# Editing a minibinder against ParB

The target is the bacterial chromosome partitioning protein ParB.

Target sequence: MRQQYHFRKQEGDVFIWDVNRLLDQYQYLPQRAWRLSEISEIDENYWFELGGAQPSCRAISEHAKLINEADLTYPILLCSEGKIIDGMHRVCKALMRGDTHIQVKQIPDKLAPHFINIEAQDLAYD

Starting binder: SLADELRRYRSDDEFEAVIERAEARYGDSPEAQKLFKRLRNMYEDFRDNGMTGQFRDAALKLLR

In silico complex, binder last:
């Protein structure tokens, strides 16, 4: 599985989670149908918020290709607050299909970050 | 140079072309193959997090 991290800015810090570790730790969570209308990050900038990426026509087209390629047989991963850790392209695909629900695993615990402020070149991507 | 090309690409397709040209130049080196795999993995992950500028900075540091 490709190495994947989730990043959040927290009051001047960058909190980082290894998504594969979370998926392994929570592999036995039941998946359940979740109303797309209850996923608040659909109405946020998400890909265009954290790192200054701009929603140019090129950037939007590139994300549209990834949305088209997304595989809805994999449940998305939500944190305890209902924010998306993994699966935003899958959420967008479900929206474009006109679905009302998406399959979700929600982590029940508040998550301490695996890393804080690790420079990008120092993260493992082997 | 690879570093110059990493500064200038503007799209996923242009990034892939940069890596493909580098692979053609250095193709049989095991160290280069590991670097190119790492760069592709980092690229995809940082793009999915909206961090394309931070990827570029990290990639350039890895070339030094």
């Amino acid at each position: 599985m490709r190495q994947q991290y989730h990043f959040r800015k927290q009051e001047g810090d960058v909190f980082i989670w290894d998504v594969n570790r979370l998926l392994d730790q929570y592999q036995y969570l039941p998946q359940r149908a979740w109303r797309l209308s209850e996923i608040s990050e659909i109405d946020e900038n998400y890909w265009f918020e954290l790192g200054g990426a701009q929603p140019s026509c090129r950037a939007i087209s590139e994300h549209a290709k990834l949305i088209n390629e997304a595989d809805l047989t994999y449940p998305i991963l939500l944190c305890s607050e209902g924010k998306i850790i993994d699966g935003m392209h899958r959420v967008c695909k479900a929206l474009m299909r006109g679905d009302t629900h998406i399959q979700v695993k929600q982590i029940p615990d508040k998550l301490a970050p695996h890393f804080i402020n690790i420079e990008a070149q120092d993260l493992a991507y082997d | 140079s690879l570093a110059d090309e990493l500064r200038r690409y503007r799209s996923d397709d242009e990034f892939e072309a940069v890596i493909e040209r580098a692979e053609a130049r250095y193709g049989d080196s095991p160290e280069a193959q590991k670097l190119f795999k790492r760069l592709r993995n980092m690229y995809e992950d940082f793009r999915d997090n909206g961090m394309t500028g931070q990827f570029r900075d990290a990639a350039l540091k890895l070339l030094r």

Every structure and binding outcome here comes from a computed prediction of the interface, not from measurement.

## Round 1: R10E

Binder Arg10, in a loop, sits near the similarly charged target Arg58. Suppose R10E were present: would the design become a poorer binder?

Prediction: No, about as good as before.

Glu10 hydrogen-bonds through its backbone to target Arg58. Removing the apparent repulsion brings no clear gain, and the starting design remains the incumbent, the best so far.

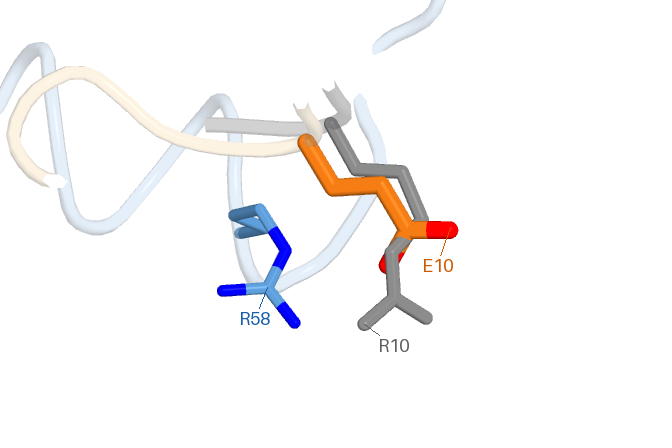
R10E beside target Arg58, with the old side chain gray, the new one orange and the target's residues blue. Only one of the repeated predictions is pictured each time, with dashes for its possible hydrogen bonds; the description keeps to bonds found in a majority of the models.

## Round 2: D12S

Binder Asp12, in helix 2, rests against target Glu62 and makes a backbone hydrogen bond to it, although both are negative. Is binding better after D12S, or not?

Prediction: Better, yes.

The Ser12 backbone bonds to target Arg58, while binder Tyr43 gains a hydrogen bond to target Glu62. A neutral side chain probably helps by easing the repulsion between the acids. D12S joins the incumbent.

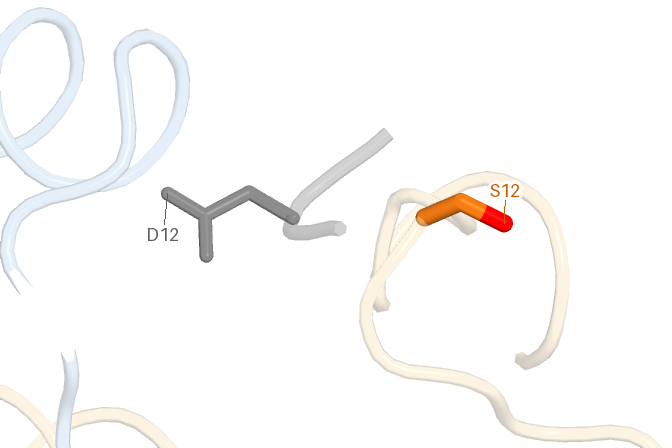
D12S, with the old binder laid onto the new pose and no target residue near enough to draw.

## Round 3: M42Y and N49Y

In binder helix 3, Met42 touches target Tyr125, while Asn49 lies against target Phe7 and bonds to the backbone of Tyr5 and Phe7. Where does M42Y with N49Y belong: stronger binder, weaker binder, or no change?

Prediction: Weaker binder.

Binder Tyr42 adds contact with target Ala120 and Gln121, and binder Tyr49 reaches target His6, Leu50 and Gly51. However, Asn49's backbone partners lose their bonds, and binder Arg38 lets go of the target backbone. The rings may displace useful polar contacts, though neither edit can be blamed alone. Both are dropped.

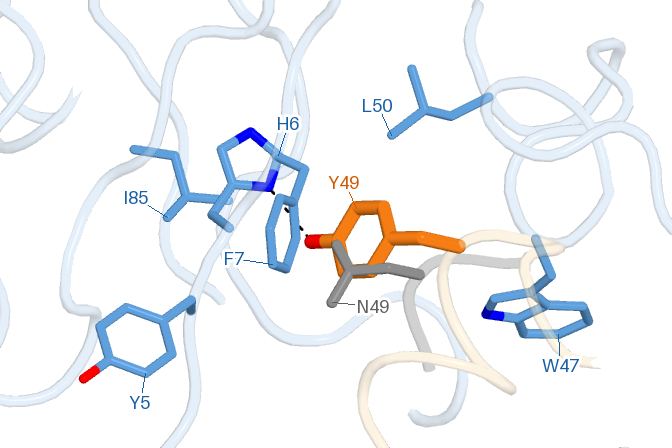
N49Y among target Tyr5, His6, Phe7, Trp47 and Leu50.

## Round 4: E14R

Binder Glu14, in helix 2, forms a salt bridge with target Arg58. Would the E14R variant be a stronger or a weaker candidate for binding?

Prediction: Neither; it seems equivalent.

Arg14 leans against target Arg58 despite their shared charge. Either the bridge contributes little or the new packing offsets its loss. The incumbent keeps Glu14.

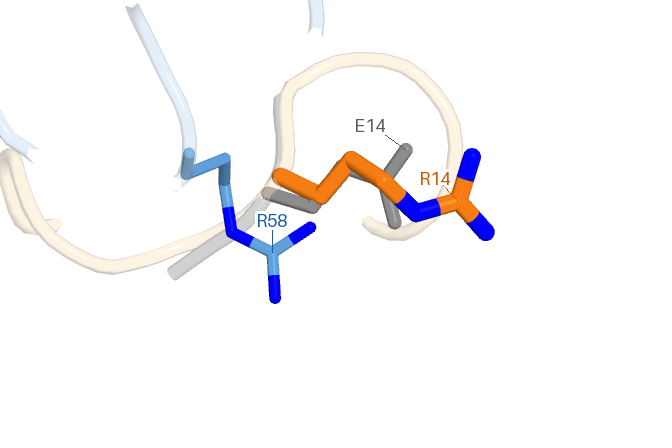
E14R next to target Arg58.

## Round 5: K61S

Binder Lys61, in helix 4, forms a salt bridge with target Glu119 and touches Gln121. Is the K61S variant a stronger or weaker binder than the incumbent?

Prediction: Neither, about on par with it.

The short serine loses the bridge and only grazes target Gln121. This charge pair appears dispensable, perhaps because water competes well for both partners. Lys61 stays.

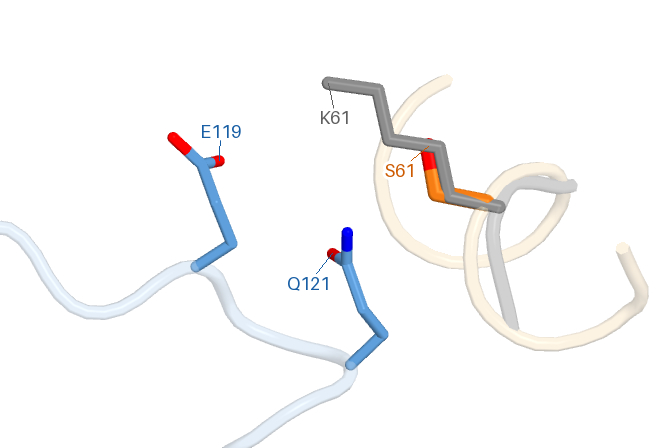
K61S with target Glu119 and Gln121.

## Round 6: R38K

Binder Arg38, in helix 3, hydrogen-bonds to the target backbone at Gln121 and Leu123 and lies against Tyr125. Suppose R38K were made: would binding suffer?

Prediction: No, it stays about the same.

Lys38 gives up those bonds but still meets target Tyr125, suggesting that a long, positive side chain is enough here. The edit is not carried forward.

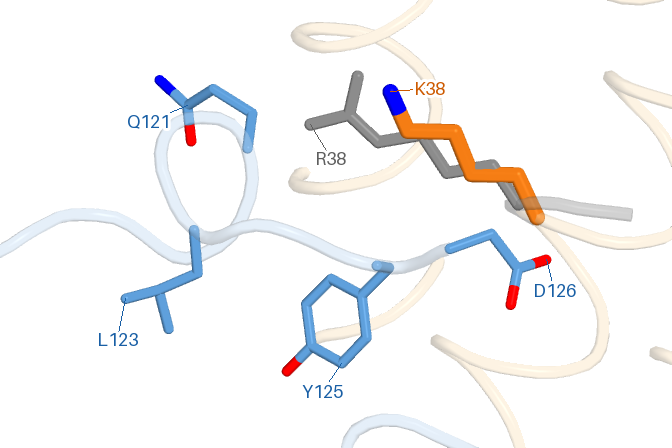
R38K with target Gln121, Leu123, Tyr125 and Asp126.

## Round 7: N49Q and G53I

Binder Asn49 bonds to the target backbone at Tyr5 and Phe7, while binder Gly53, in helix 4, scarcely reaches target Gly51, Gly52 and Ala53. Is binding better after N49Q and G53I together?

Prediction: Yes, it is better.

Gln49 keeps the bond to target Tyr5 and the packing against Phe7, and Ile53 settles on target Ala53. Isoleucine may add nonpolar contact and steady its helix while glutamine preserves the hold on the target strand, but their contributions cannot be separated. Both enter the incumbent.

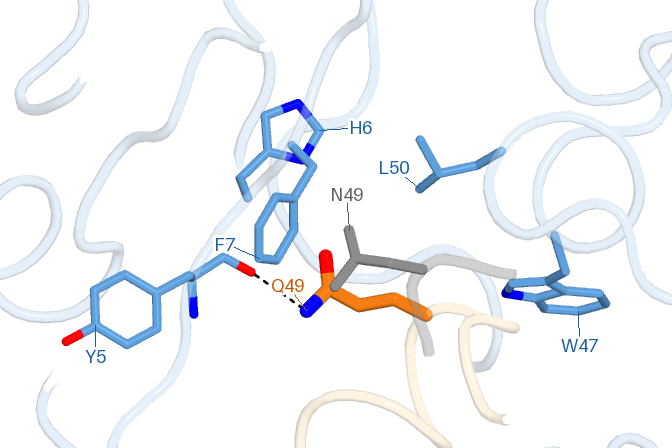
N49Q among target Tyr5, His6, Phe7, Trp47 and Leu50.

## Round 8: K37E

Binder Lys37, in helix 3, makes only glancing contact with target Asp126. Does K37E count as a stronger binder, a weaker binder, or no change?

Prediction: A much weaker binder.

Glu37 just brushes target Tyr125 and Asp126. Binder Arg38 loses its packing against target Tyr125, and binder Glu44 its salt bridge to target Arg2. A negative charge near the acidic end of the target chain plausibly unsettles these neighbors. Lys37 is retained.

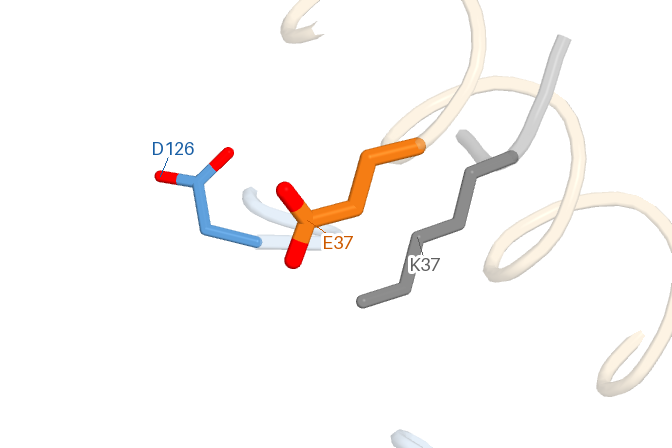
K37E near target Asp126.

## Round 9: M42V

Binder Met42 extends from helix 3 to target Tyr125. Would M42V make a stronger or a weaker candidate?

Prediction: Far weaker, it seems.

Val42 still touches that tyrosine, but binder Arg10 and Ser12 lose contacts with target Arg58 and Glu62, respectively. Valine is shorter and branches close to the backbone, so it may disturb the helix or its seating; the local contacts alone do not explain the drop. Met42 stays.

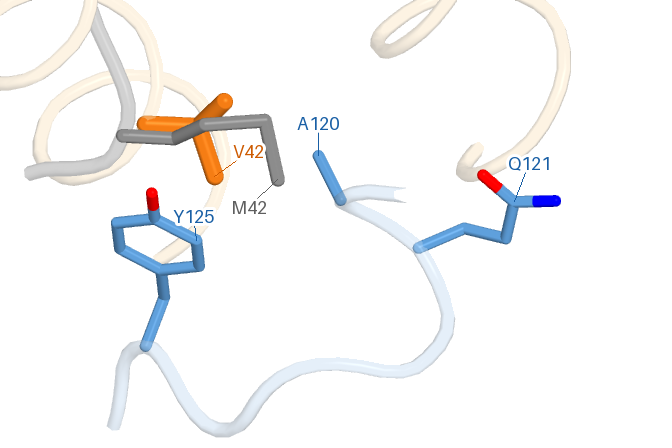
M42V with target Ala120, Gln121 and Tyr125.

## Round 10: R10Q

In the incumbent, loop residue Arg10 now lies against target Arg58, positive beside positive. Is the R10Q variant the stronger or the weaker binder?

Prediction: Weaker, by a wide margin.

Gln10 keeps the packing and removes the like-charge pairing, so the contacts leave this result unexplained. Glutamate is tolerated here in the starting design, which argues against a simple need for positive charge. The edit is rejected.

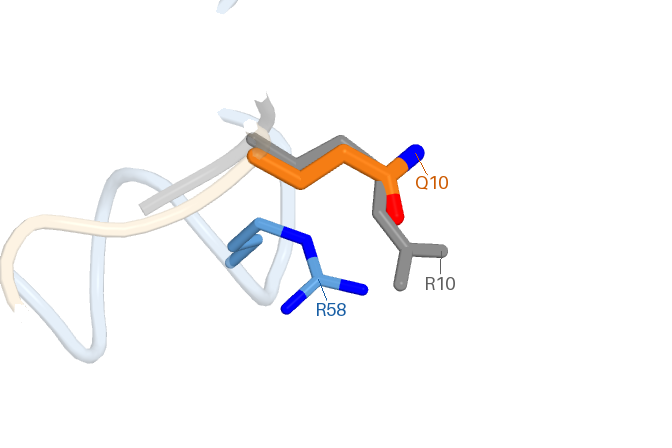
R10Q beside target Arg58.

## Round 11: Q49W

Binder Gln49, at the end of helix 3, bonds to the backbone of target Tyr5 and touches Phe7. Suppose Q49W were present: would this be a poorer binder?

Prediction: Yes, a far poorer one.

Trp49 keeps both contacts and adds target His6 and Tyr46. Farther away, binder Asp13 switches its salt bridge from target Lys65 to Arg58. The bulky ring may shift the binder's seating, a reading that also fits the tyrosine in round 3. Gln49 remains.

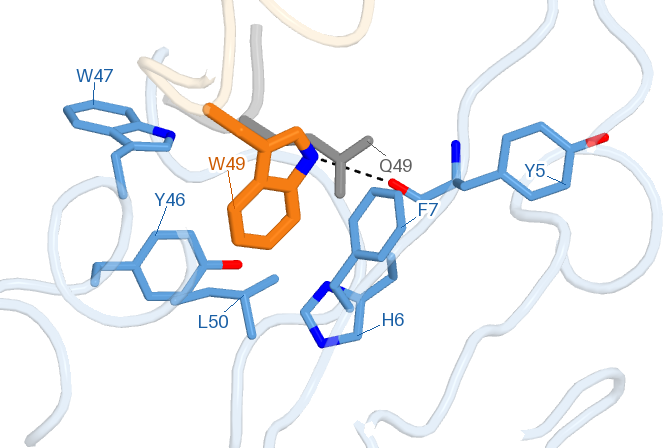
Q49W among target Tyr5, His6, Phe7, Tyr46, Trp47 and Leu50.

## Round 12: M42K

Binder Met42 offers target Tyr125 a flexible, nonpolar side chain. Is binding better after M42K, or not?

Prediction: Not better; essentially unchanged.

Lys42 keeps that contact and bonds to the target backbone at Ala120 and Leu123, while binder Arg38 loses its own backbone bonds and packing. One positive residue seems to stand in for another. Unlike valine or tyrosine, lysine shares methionine's long, unbranched shape, which may explain the tolerance. The incumbent is unchanged.

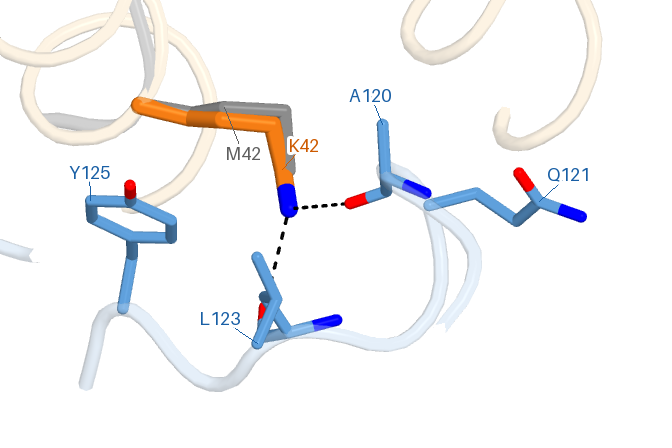
M42K with target Ala120, Gln121, Leu123 and Tyr125.

## Round 13: R47E and A58S

Binder Arg47, in helix 3, rests on target Leu66, and binder Ala58, in helix 4, fits against target Ala120 and Gln121. Which bin takes R47E with A58S: stronger, weaker, or no change?

Prediction: Much weaker.

Both positions keep their packing, and Ser58 adds a hydrogen bond to target Gln121, but Glu47 brings a negative charge near target Glu62. That repulsion could be responsible, as could a polar hydroxyl in a snug site. Neither edit is kept.

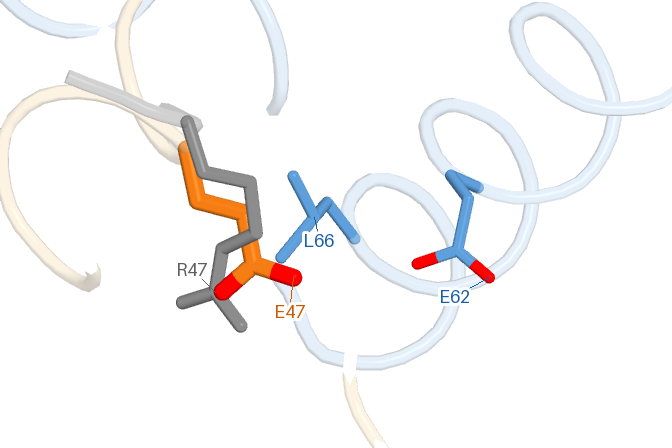
R47E with target Glu62 and Leu66.

## Round 14: D45I and G50V

Binder Asp45, in helix 3, forms a salt bridge with target Arg2, touches Gln4, and hydrogen-bonds to Tyr125 and the Tyr5 backbone. Binder Gly50, in the following loop, skims target Trp47, Gly51 and His63. Would D45I with G50V be a stronger or a weaker candidate?

Prediction: Far weaker, it seems.

This variant cannot be placed reliably on the target, so its contacts are unknown. Isoleucine cannot supply aspartate's polar bonds, and valine may strain a turn suited to glycine. Either could matter, and both are discarded.

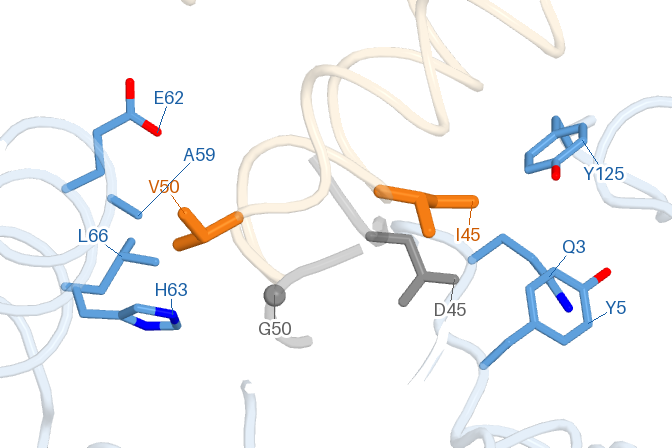
D45I and G50V with target residues including Tyr5, Glu62, His63 and Tyr125.

## Round 15: A58F

Binder Ala58 sets its small methyl group against target Ala120 and Gln121. Is the A58F variant a stronger or weaker binder than the incumbent?

Prediction: Much weaker.

Phe58 retains only target Ala120, and binder Arg47 and Ile53 come away from target Leu66 and Ala53. The ring probably lacks room and props the surfaces apart. Ala58 stays.

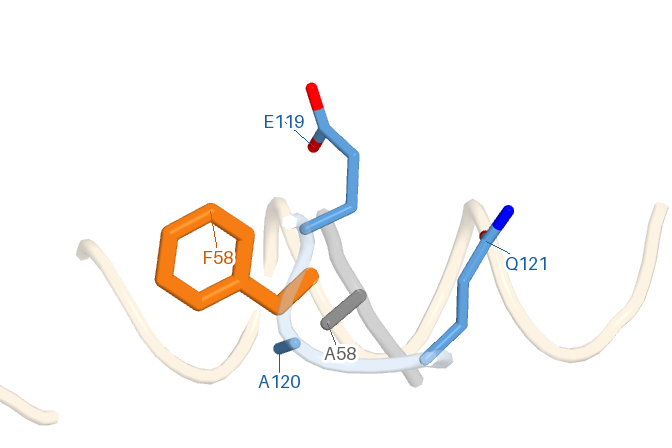
A58F with target Glu119, Ala120 and Gln121.

## Round 16: S12D and I53R

Binder Ser12 now bonds to target Glu62 through both backbone and side chain, while binder Ile53 touches target Ala53. Suppose S12D and I53R were both present: would binding be poorer?

Prediction: Yes, poorer.

Asp12 trades those bonds for a like-charge encounter, and Arg53 finds no lasting partner on the target. Renewed repulsion would agree with round 2, although the lost isoleucine contact may also contribute. The incumbent stands.

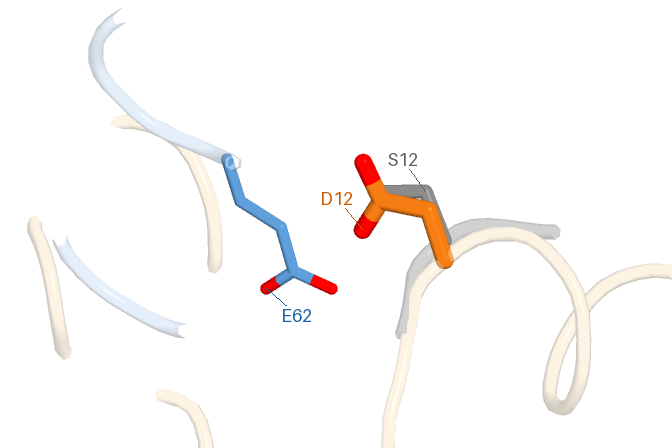
S12D near target Glu62.

## Round 17: F46L

Binder Phe46, in helix 3, touches target Phe7, Ala120 and Tyr125. Is binding better after F46L, or not?

Prediction: Better, yes.

Leu46 touches only target Phe7, while binder Met42 now reaches target Ala120. The smaller hydrophobic side chain may let its neighbors settle more comfortably. F46L is carried forward.

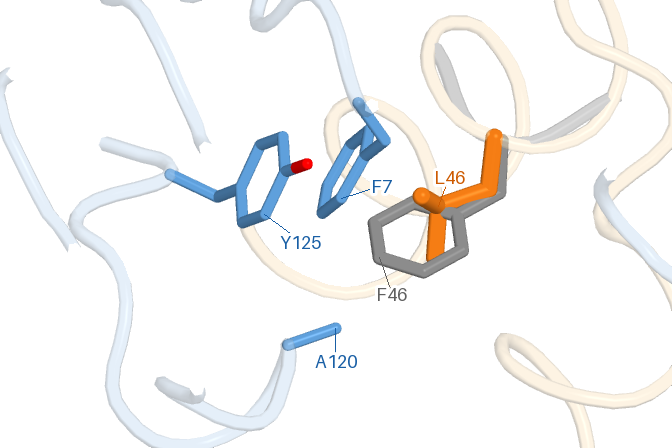
F46L with target Phe7, Ala120 and Tyr125.

## What does this target want from a binder?

The best design combines D12S, F46L, N49Q and G53I. It is predicted to bind far better than the start, with a confidently modelled interface.

Final binder: SLADELRRYRSSDEFEAVIERAEARYGDSPEAQKLFKRLRNMYEDLRDQGMTIQFRDAALKLLR

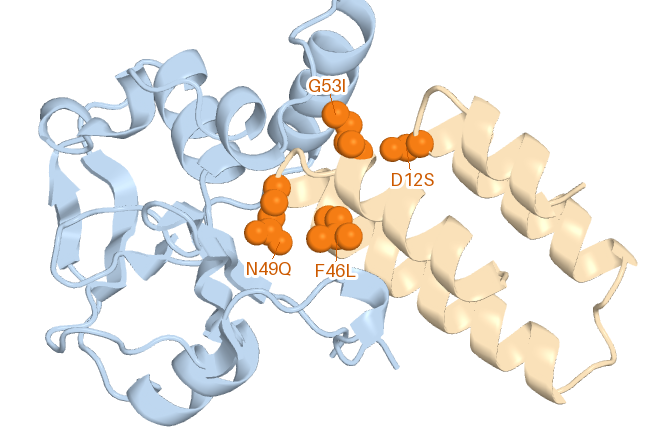
The final complex, with the target pale blue, the binder pale orange and the side chains that differ from the start as orange spheres.

The predictions favor an interface carried by binder helix 3. Its acids, Glu44, Asp45 and Asp48, pair with target Arg2, while Asp45 and Gln49 bond to the target strand's backbone. Binder position 42 suits a long, unbranched side chain against target Tyr125. Beside target Phe7, the binder does better with leucine than phenylalanine at 46, and with an amide than a large ring at 49.

Around that helix, the favored binder has a small, neutral hydrogen-bonding residue at 12, alanine at 58 and possibly a hydrophobic residue at 53. Its Arg10 is worth keeping, though the reason is unclear, while positions 14, 38 and 61 tolerate the replacements tried.

The predictions argue against acids near target Glu62 or Asp126, valine at binder position 42, bulky rings at 49 or 58, and replacing binder Asp45 and Gly50 together with branched hydrophobic residues. Extra contacts alone do not ensure better predicted binding, since a side chain that gains partners can cost its neighbors theirs.